# Side-chain swaps in a minibinder against a legume lectin domain

The surface covered by this binder is a patch of beta strands bordered by loops, where aromatic and aliphatic side chains lie among polar and charged ones. It belongs to a legume lectin domain-containing protein from Brassiceae.

Target sequence: MFKPMSFDKEVELFGDSKLINEGSSIQLTNSVSGSEGRVVYKEPINLSNSLSFSSYFSFSMPNETDDVMAFVMVPTSLDLGLFGNKNNNSSSALGFLFEHAKNETVVAFEFDISNRGNRARILLGKPESSEVRNLSFEGDLLMMENGGSTLSCMIDYESSLKRMMVRFRKLGTRKMLDPFFDFSVDLEELWNGGEFMVGLSSTNGNSSEEHVLHSWSFDIRHPTPVCVPPPMWMHPQPSDTSKR

The binder is a helical miniprotein of 69 residues.

Starting sequence: MKKLRRMLKELFKELSPEIQEMVLRMLREMARQGATEAQLIAAVDYLSWYNPEEIKEKLEEFFEEVAKQ

A model of the two together, with the target as the first chain:
């Protein structure tokens, strides 16, 4: 988390993604409608021996419609070249999984963050047969600052609880937030040995907006000592920002 | 710099002087390692997700890791 990352050494880029700001940021989508960009962290995440996991990222999406971002977790056996495949549905950041990874067990979160009816989607399991949960939400999560918004996302997996939480907020705010997603999952059971690859996928849909990833980090944590730290839910947040 | 200073001021309102100094040491070490202002801002934002004791633990882990390298 606190090590400076040069993305050119830490990630592999796919689709329309390109390095900007001397490799300290990634432009995921370009200024052409239907742009798709993806990035994969080069090192697998390994949660063997009941390790816990957090991922933090910050990104900018302008105040326009059809701005979509997704976080994906895929098996290490997946041919990562699939992240470069363009899908025919520019309104989804997960379409490449449905088209090219139908029989792979995946975990993915998709966020359509706009001022026209925000939606979120969870994919748990094989894309062709998994339960897809669609969530709609309204709220002050939206980045209604002039000239666009920067958001941060925190994804927490606690292995002792087999629980994953995903939270968003406007960068720099201290407002306690409800998780958008709070669900049970056993990542060691999904993938033998608890090893997987992580990626980000973005599309600008029918807009021409450039989406920028500013920071992306990972924290692999050991189980805590007998003096128990608070559970992940003990980062208290109001429970009123999600709709279905 | 203005954004970073504003965010630090907000974060520090709930931190002891000891933890405040640890945050400043972390930022200086990150800058020494070549961190951009955007990366420093992201680190402060990351810490703001946690309570003071969790922040202290993460900073202790960071400094232990730095000492090994």
């Amino acid at each position: 988390m606190f090590k400076p990352m040069s993305f050119d050494k830490e990630v592999e880029l796919f689709g329309d993604s390109k390095l900007i700001n001397e490799g300290s940021s990634i432009q995921l989508t370009n200024s052409v409608s239907g742009s798709e960009g993806r990035v994969v962290y080069k090192e697998p995440i390994n949660l063997s021996n009941s390790l816990s996991f957090s991922s933090y990222f910050s990104f900018s999406m302008p105040n326009e419609t059809d701005d979509v971002m997704a976080f994906v977790m895929v098996p290490t056996s997946l041919d990562l070249g699939l992240f470069g495949n363009k899908n025919n549905n520019s309104s989804s950041a997960l379409g490449f999984l449905f088209e090219h990874a139908k029989n792979e067990t995946v975990v993915a979160f998709e966020f359509d963050i706009s001022n026209r009816g925000n939606r979120a989607r969870i994919l748990l399991g094989k894309p062709e047969s998994s339960e897809v949960r669609n969530l709609s939400f309204e709220g002050d999560l939206l980045m209604m600052e002039n000239g666009g918004s920067t958001l941060s996302c925190m994804i927490d997996y606690e292995s002792s609880l087999k629980r994953m939480m995903v939270r968003f907020r406007k960068l720099g705010t201290r407002k306690m937030l409800d998780p958008f997603f709070d669900f049970s999952v056993d990542l060691e059971e999904l993938w033998n040995g608890g090893e997987f690859m992580v990626g980000l996928s973005s599309t600008n849909g029918n807009s021409s907006e450039e989406h920028v990833l500013h920071s992306w980090s990972f924290d692999i944590r050991h189980p805590t000592p007998v003096c128990v730290p608070p559970p992940m839910w003990m980062h208290p947040q109001p429970s009123d920002t999600s709709k279905r | 710099m203005k954004k970073l200073r504003r965010m630090l001021k907000e974060l520090f309102k709930e931190l002891s002087p000891e933890i405040q100094e640890m945050v400043l040491r972390m930022l200086r070490e990150m800058a020494r390692q070549g961190a951009t202002e955007a990366q420093l801002i992201a680190a402060v934002d990351y810490l703001s997700w946690y309570n003071p004791e969790e922040i202290k633990e993460k900073l202790e882990e960071f400094f232990e890791e730095v000492a090994k390298q």

Every binding outcome here is a prediction drawn from computed structures of the complex, and neither the structures nor the outcomes are measured. Each mutant carries one swap and is compared with the incumbent, the best design so far.

## F to Y at position 62

Binder F62, in helix 4, rests against F2 near the target's amino terminus. With tyrosine here, predicted binding is essentially unchanged, and the starting design stays the incumbent. The new ring only grazes target F2, while binder E65 picks up target M1, possibly offsetting the looser fit.

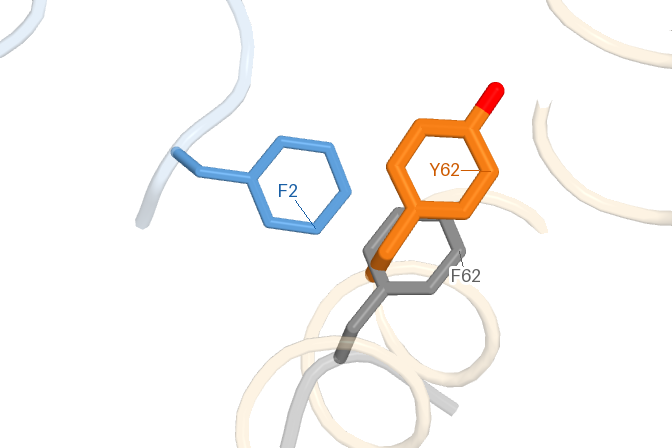
F to Y at position 62 beside target F2, with the old side chain gray, the new one orange and target residues blue. Dashes in these pictures mark polar contacts in a single prediction; some don't hold up in repeat predictions, and the text doesn't count them.

## I to R at position 41

In helix 3, binder I41 lies against target L171. The modelled interaction holds steady with arginine, and the swap is set aside. Arginine still meets L171, probably because its long hydrocarbon stem can stand in for isoleucine. Elsewhere, contacts form with target S24 and H214, while binder L47 and F62 leave target F2.

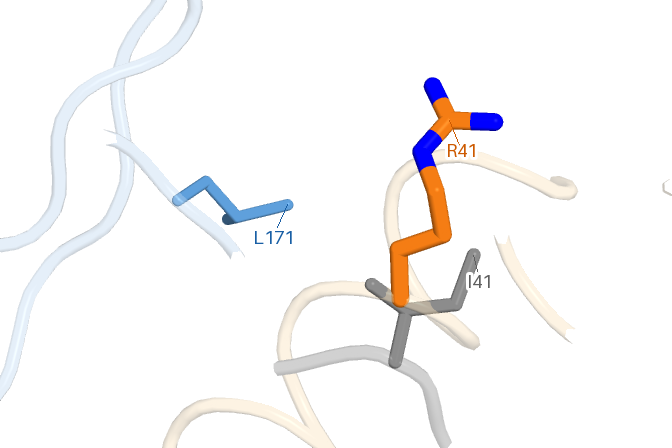
I to R at position 41, shown with target L171.

## W to Q at position 49

The indole of binder W49, also in helix 3, spreads across target Y56, M154, R167 and R169. Glutamine is predicted to diminish binding sharply, so tryptophan stays. Of those partners, only M154 remains in contact. A small, flexible amide apparently cannot replace a flat ring over this stretch of strands.

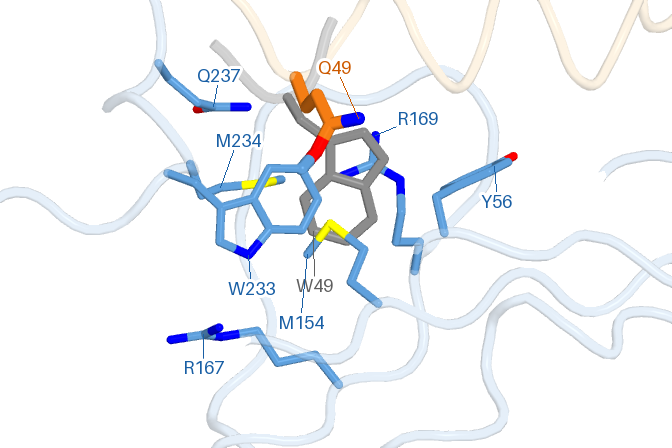
W to Q at position 49, with target residues including Y56, M154, R167 and R169.

## Q to E at position 33

Binder Q33, in helix 2, touches the target loop residue P4. Making it acidic leaves the modelled interface about as good as before, and the incumbent stands. Glutamate gives up P4 and merely brushes target M5, while binder W49 gains a hydrogen bond to target S152. The glutamine's contact seems to contribute little.

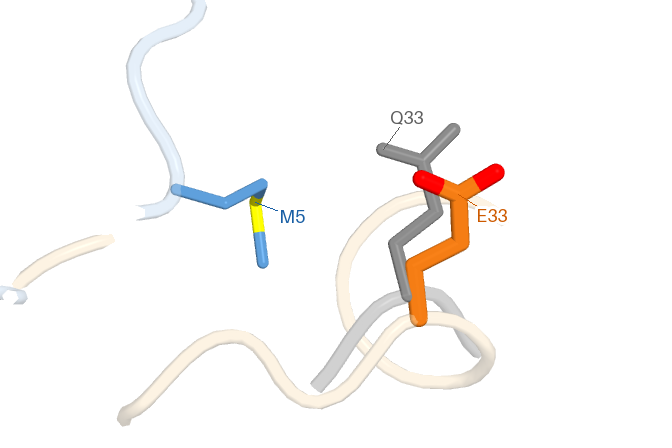
Q to E at position 33 near target M5, with the old binder superimposed on the new pose.

## W to K at position 49

This mutant puts lysine where the binder's tryptophan covers target Y56, M154, R167 and R169. The modelled interaction gets much weaker, and the swap is discarded. The binder shifts on the target, with lysine touching target M154 and W233 and forming a salt bridge to target D156. Binder Y46 and Y50 both lose target M154. The new charge pair appears to be poor compensation for the lost aromatic packing.

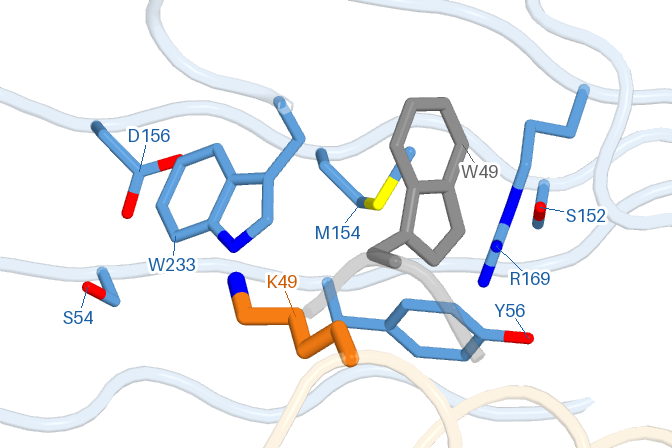
W to K at position 49, with target residues including Y56, M154, D156, R169 and W233.

## L to I at position 11

Binder L11, in helix 1, makes only glancing contact with target R174. Its isomer has no appreciable effect on predicted binding, so leucine is retained. Isoleucine finds no consistent partner on the target, which suggests that this position is peripheral.

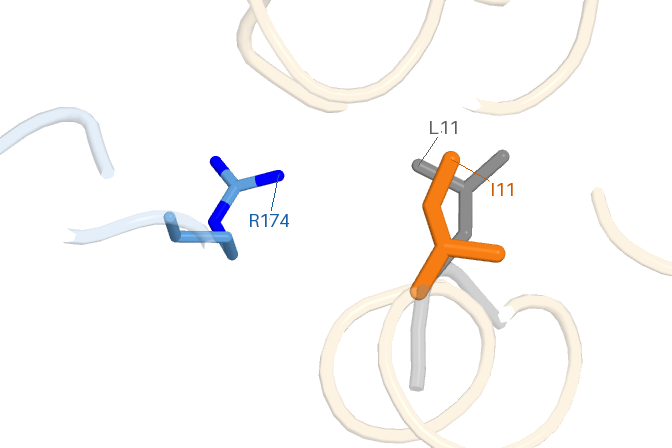
L to I at position 11, shown with target R174.

## Q to F at position 33

Here an aromatic ring replaces the binder glutamine that leans on target P4. The mutant is predicted to bind about as well as the incumbent and is not carried forward. Phenylalanine keeps the P4 contact. Rings often pair well with proline, but this site seems largely indifferent among the side chains tried.

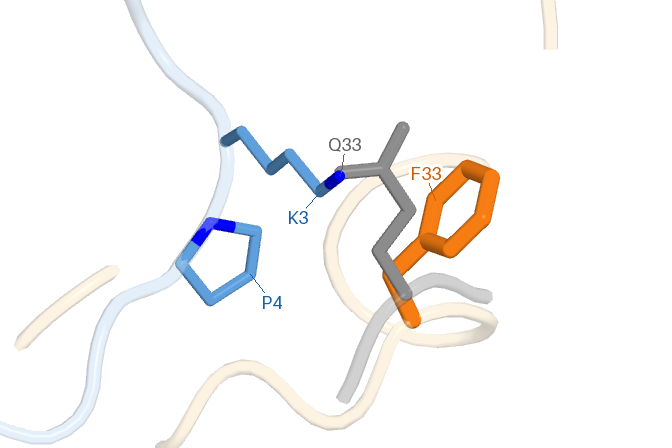
Q to F at position 33, next to target K3 and P4.

## F to I at position 62

A branched aliphatic side chain takes the place of binder F62, whose ring meets target F2. The modelled interface neither improves nor deteriorates noticeably, and phenylalanine stays. Isoleucine has no lasting target contact, and binder L47 also parts from F2, although binder Q39 gains target S24. Together with the tyrosine mutant, this implies that ring packing at position 62 is dispensable.

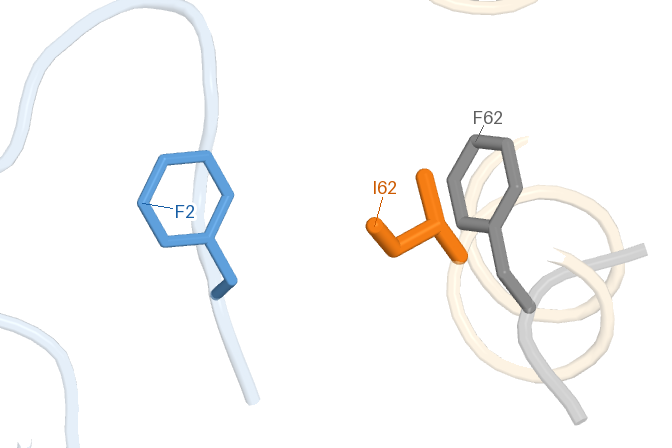
F to I at position 62, shown with target F2.

## Y to F at position 46

Binder Y46, in helix 3, sits among target M1, F2, Y56 and M154. Removing its hydroxyl leaves predicted binding level, so the incumbent is unchanged. The ring holds on to Y56 and M154 but releases M1 and F2, and binder M26 and L47 lose F2 as well. These contacts with the target's amino terminus may be worth little.

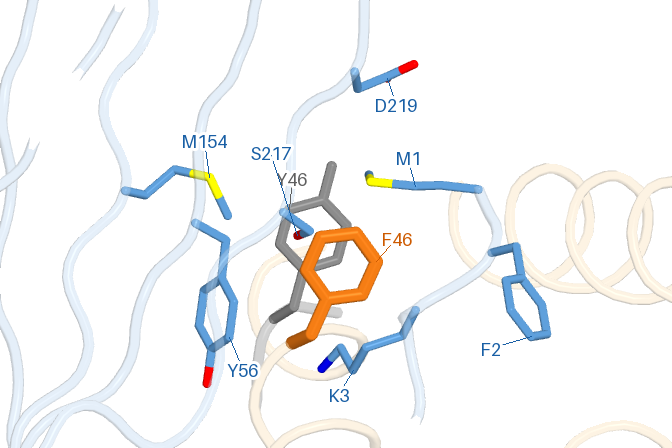
Y to F at position 46, with target residues including M1, F2, Y56 and M154.

## W to Y at position 49

Tyrosine now replaces the binder indole that spans target Y56, M154, R167 and R169. This swap is predicted to boost binding, and the mutant becomes the incumbent. Tyrosine preserves all those contacts, reaches target M176 and hydrogen bonds to both the side chain and backbone of target S152. Its own backbone bonds to target R167. The likely advantage is that it supplies the ring that glutamine and lysine lack, along with a well-placed hydroxyl.

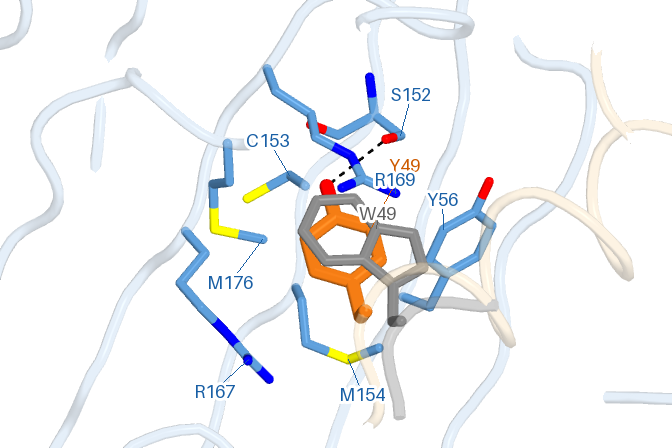
W to Y at position 49, with target residues including Y56, S152, M154, R167 and R169.

## A to Y at position 42

In the new incumbent, binder A42 of helix 3 nestles against target Y56 and hydrogen bonds to it through the backbone. The modelled interaction is about equally strong with tyrosine, and alanine is kept. The larger side chain reaches target S58, L171, H214 and S215, but the Y56 contacts disappear, so gains and losses plausibly cancel.

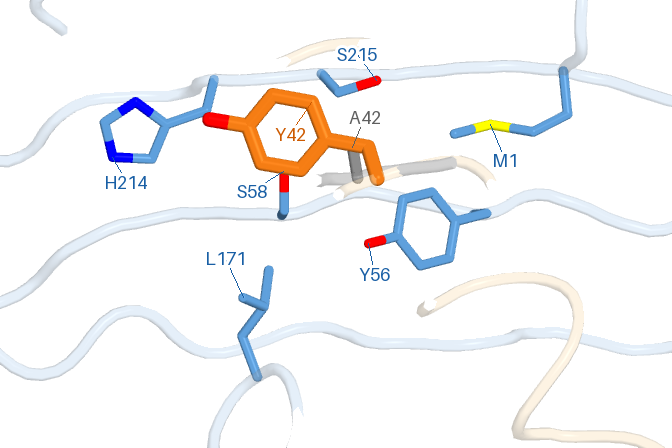
A to Y at position 42, with target residues including Y56, S58, L171, H214 and S215.

## Y to A at position 46

This swap trims binder Y46, which touches target M1, F2, Y56 and M154, to a methyl group. The modelled interface improves, making this mutant, which also carries Y49, the incumbent. Alanine still meets target F2 and Y56. Binder L47 gains target M1 and binder Y50 gains target D156, while binder M26, M30 and A43 lose F2.

The contacts alone do not explain the gain. Since phenylalanine makes no difference here, one possibility is that removing the whole ring lets neighbouring residues settle more comfortably.

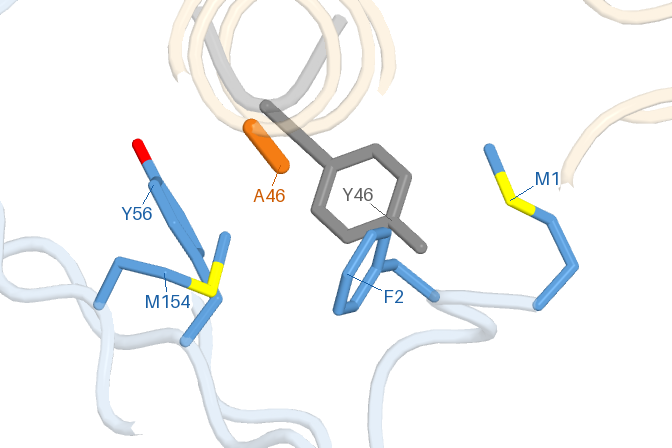
Y to A at position 46, among target M1, F2, Y56 and M154.

## Y to R at position 50

Binder Y50, in the loop after helix 3, lies against target M154 and D156 and hydrogen bonds to the latter. Predicted binding hardly moves with arginine, so tyrosine remains. Arginine keeps M154, forms a salt bridge with D156 and hydrogen bonds to target S54. However, it also approaches the positive charge of target R167, and binder Y49 loses its backbone bond to that residue, which may cancel the benefit.

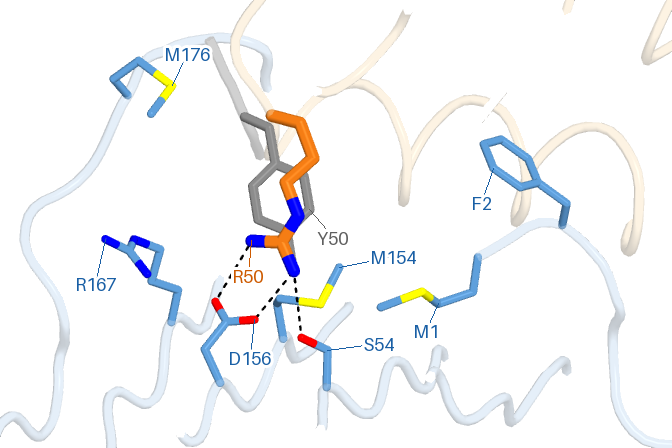
Y to R at position 50, with target residues including S54, M154, D156 and R167.

## S to D at position 48

In helix 3, binder S48 hydrogen bonds to target R169 and engages target R174 through packing and a backbone hydrogen bond. Aspartate yields a modelled interaction of similar strength and is not adopted. It forms a salt bridge with R169 and still touches R174, but its backbone bond moves to R169, and binder L47 loses target M1. Trading one polar interaction for another seems to bring no net gain.

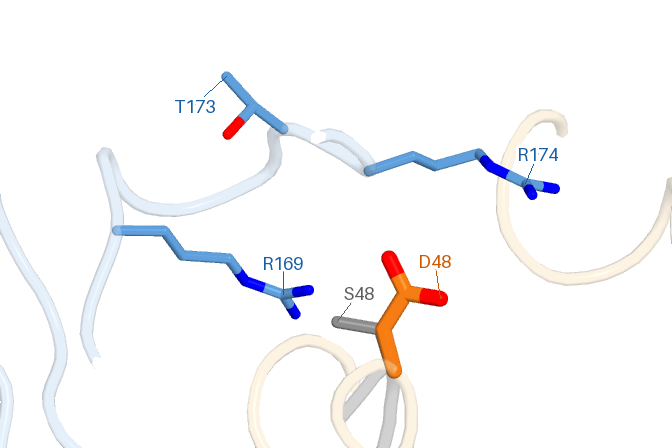
S to D at position 48, beside target R169, T173 and R174.

## D to N at position 45

Binder D45, in helix 3, forms a salt bridge with target R169, touches target L171, and hydrogen bonds to target Y56, S152 and the backbone of G172. Asparagine is predicted to diminish binding severely, and aspartate is retained. The mutant cannot be placed on the target with confidence, so its contacts are unknown. Because the side chains are nearly the same size, the probable cause is the loss of negative charge, along with the exchange of an accepting oxygen for a donor group.

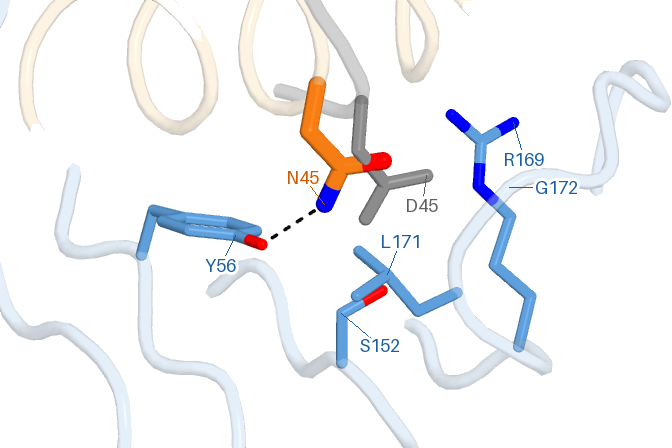
D to N at position 45, with target Y56, S152, R169, L171 and G172.

## The resulting design

The best design overall combines W to Y at position 49 with Y to A at position 46. Its modelled interaction is much stronger than that of the starting design, and its interface is predicted with confidence.

Final sequence: MKKLRRMLKELFKELSPEIQEMVLRMLREMARQGATEAQLIAAVDALSYYNPEEIKEKLEEFFEEVAKQ

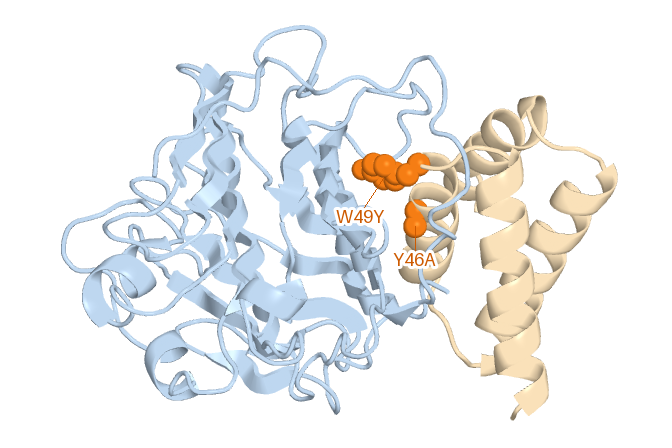
The whole final complex, with the target pale blue, the binder pale orange and the side chains that differ from the start as orange spheres.

## What this target wants from a binder

The predictions favor an interface carried by binder helix 3, set against target Y56, S152, M154, R167 and R169. Binder position 45 calls for aspartate, paired with R169 within a network of hydrogen bonds. Position 49 calls for an aromatic ring, and tyrosine, which also bonds to S152, is the best of those tried. Between them, position 46 does better with a small alanine than with either ring tested.

Binder positions 11, 33, 41, 42, 48, 50 and 62 tolerate the swaps tried without predicted benefit, even when these add bulk or a salt bridge. The changes to avoid, according to the models, are neutralizing position 45 and replacing the ring at position 49 with a flexible polar or charged chain.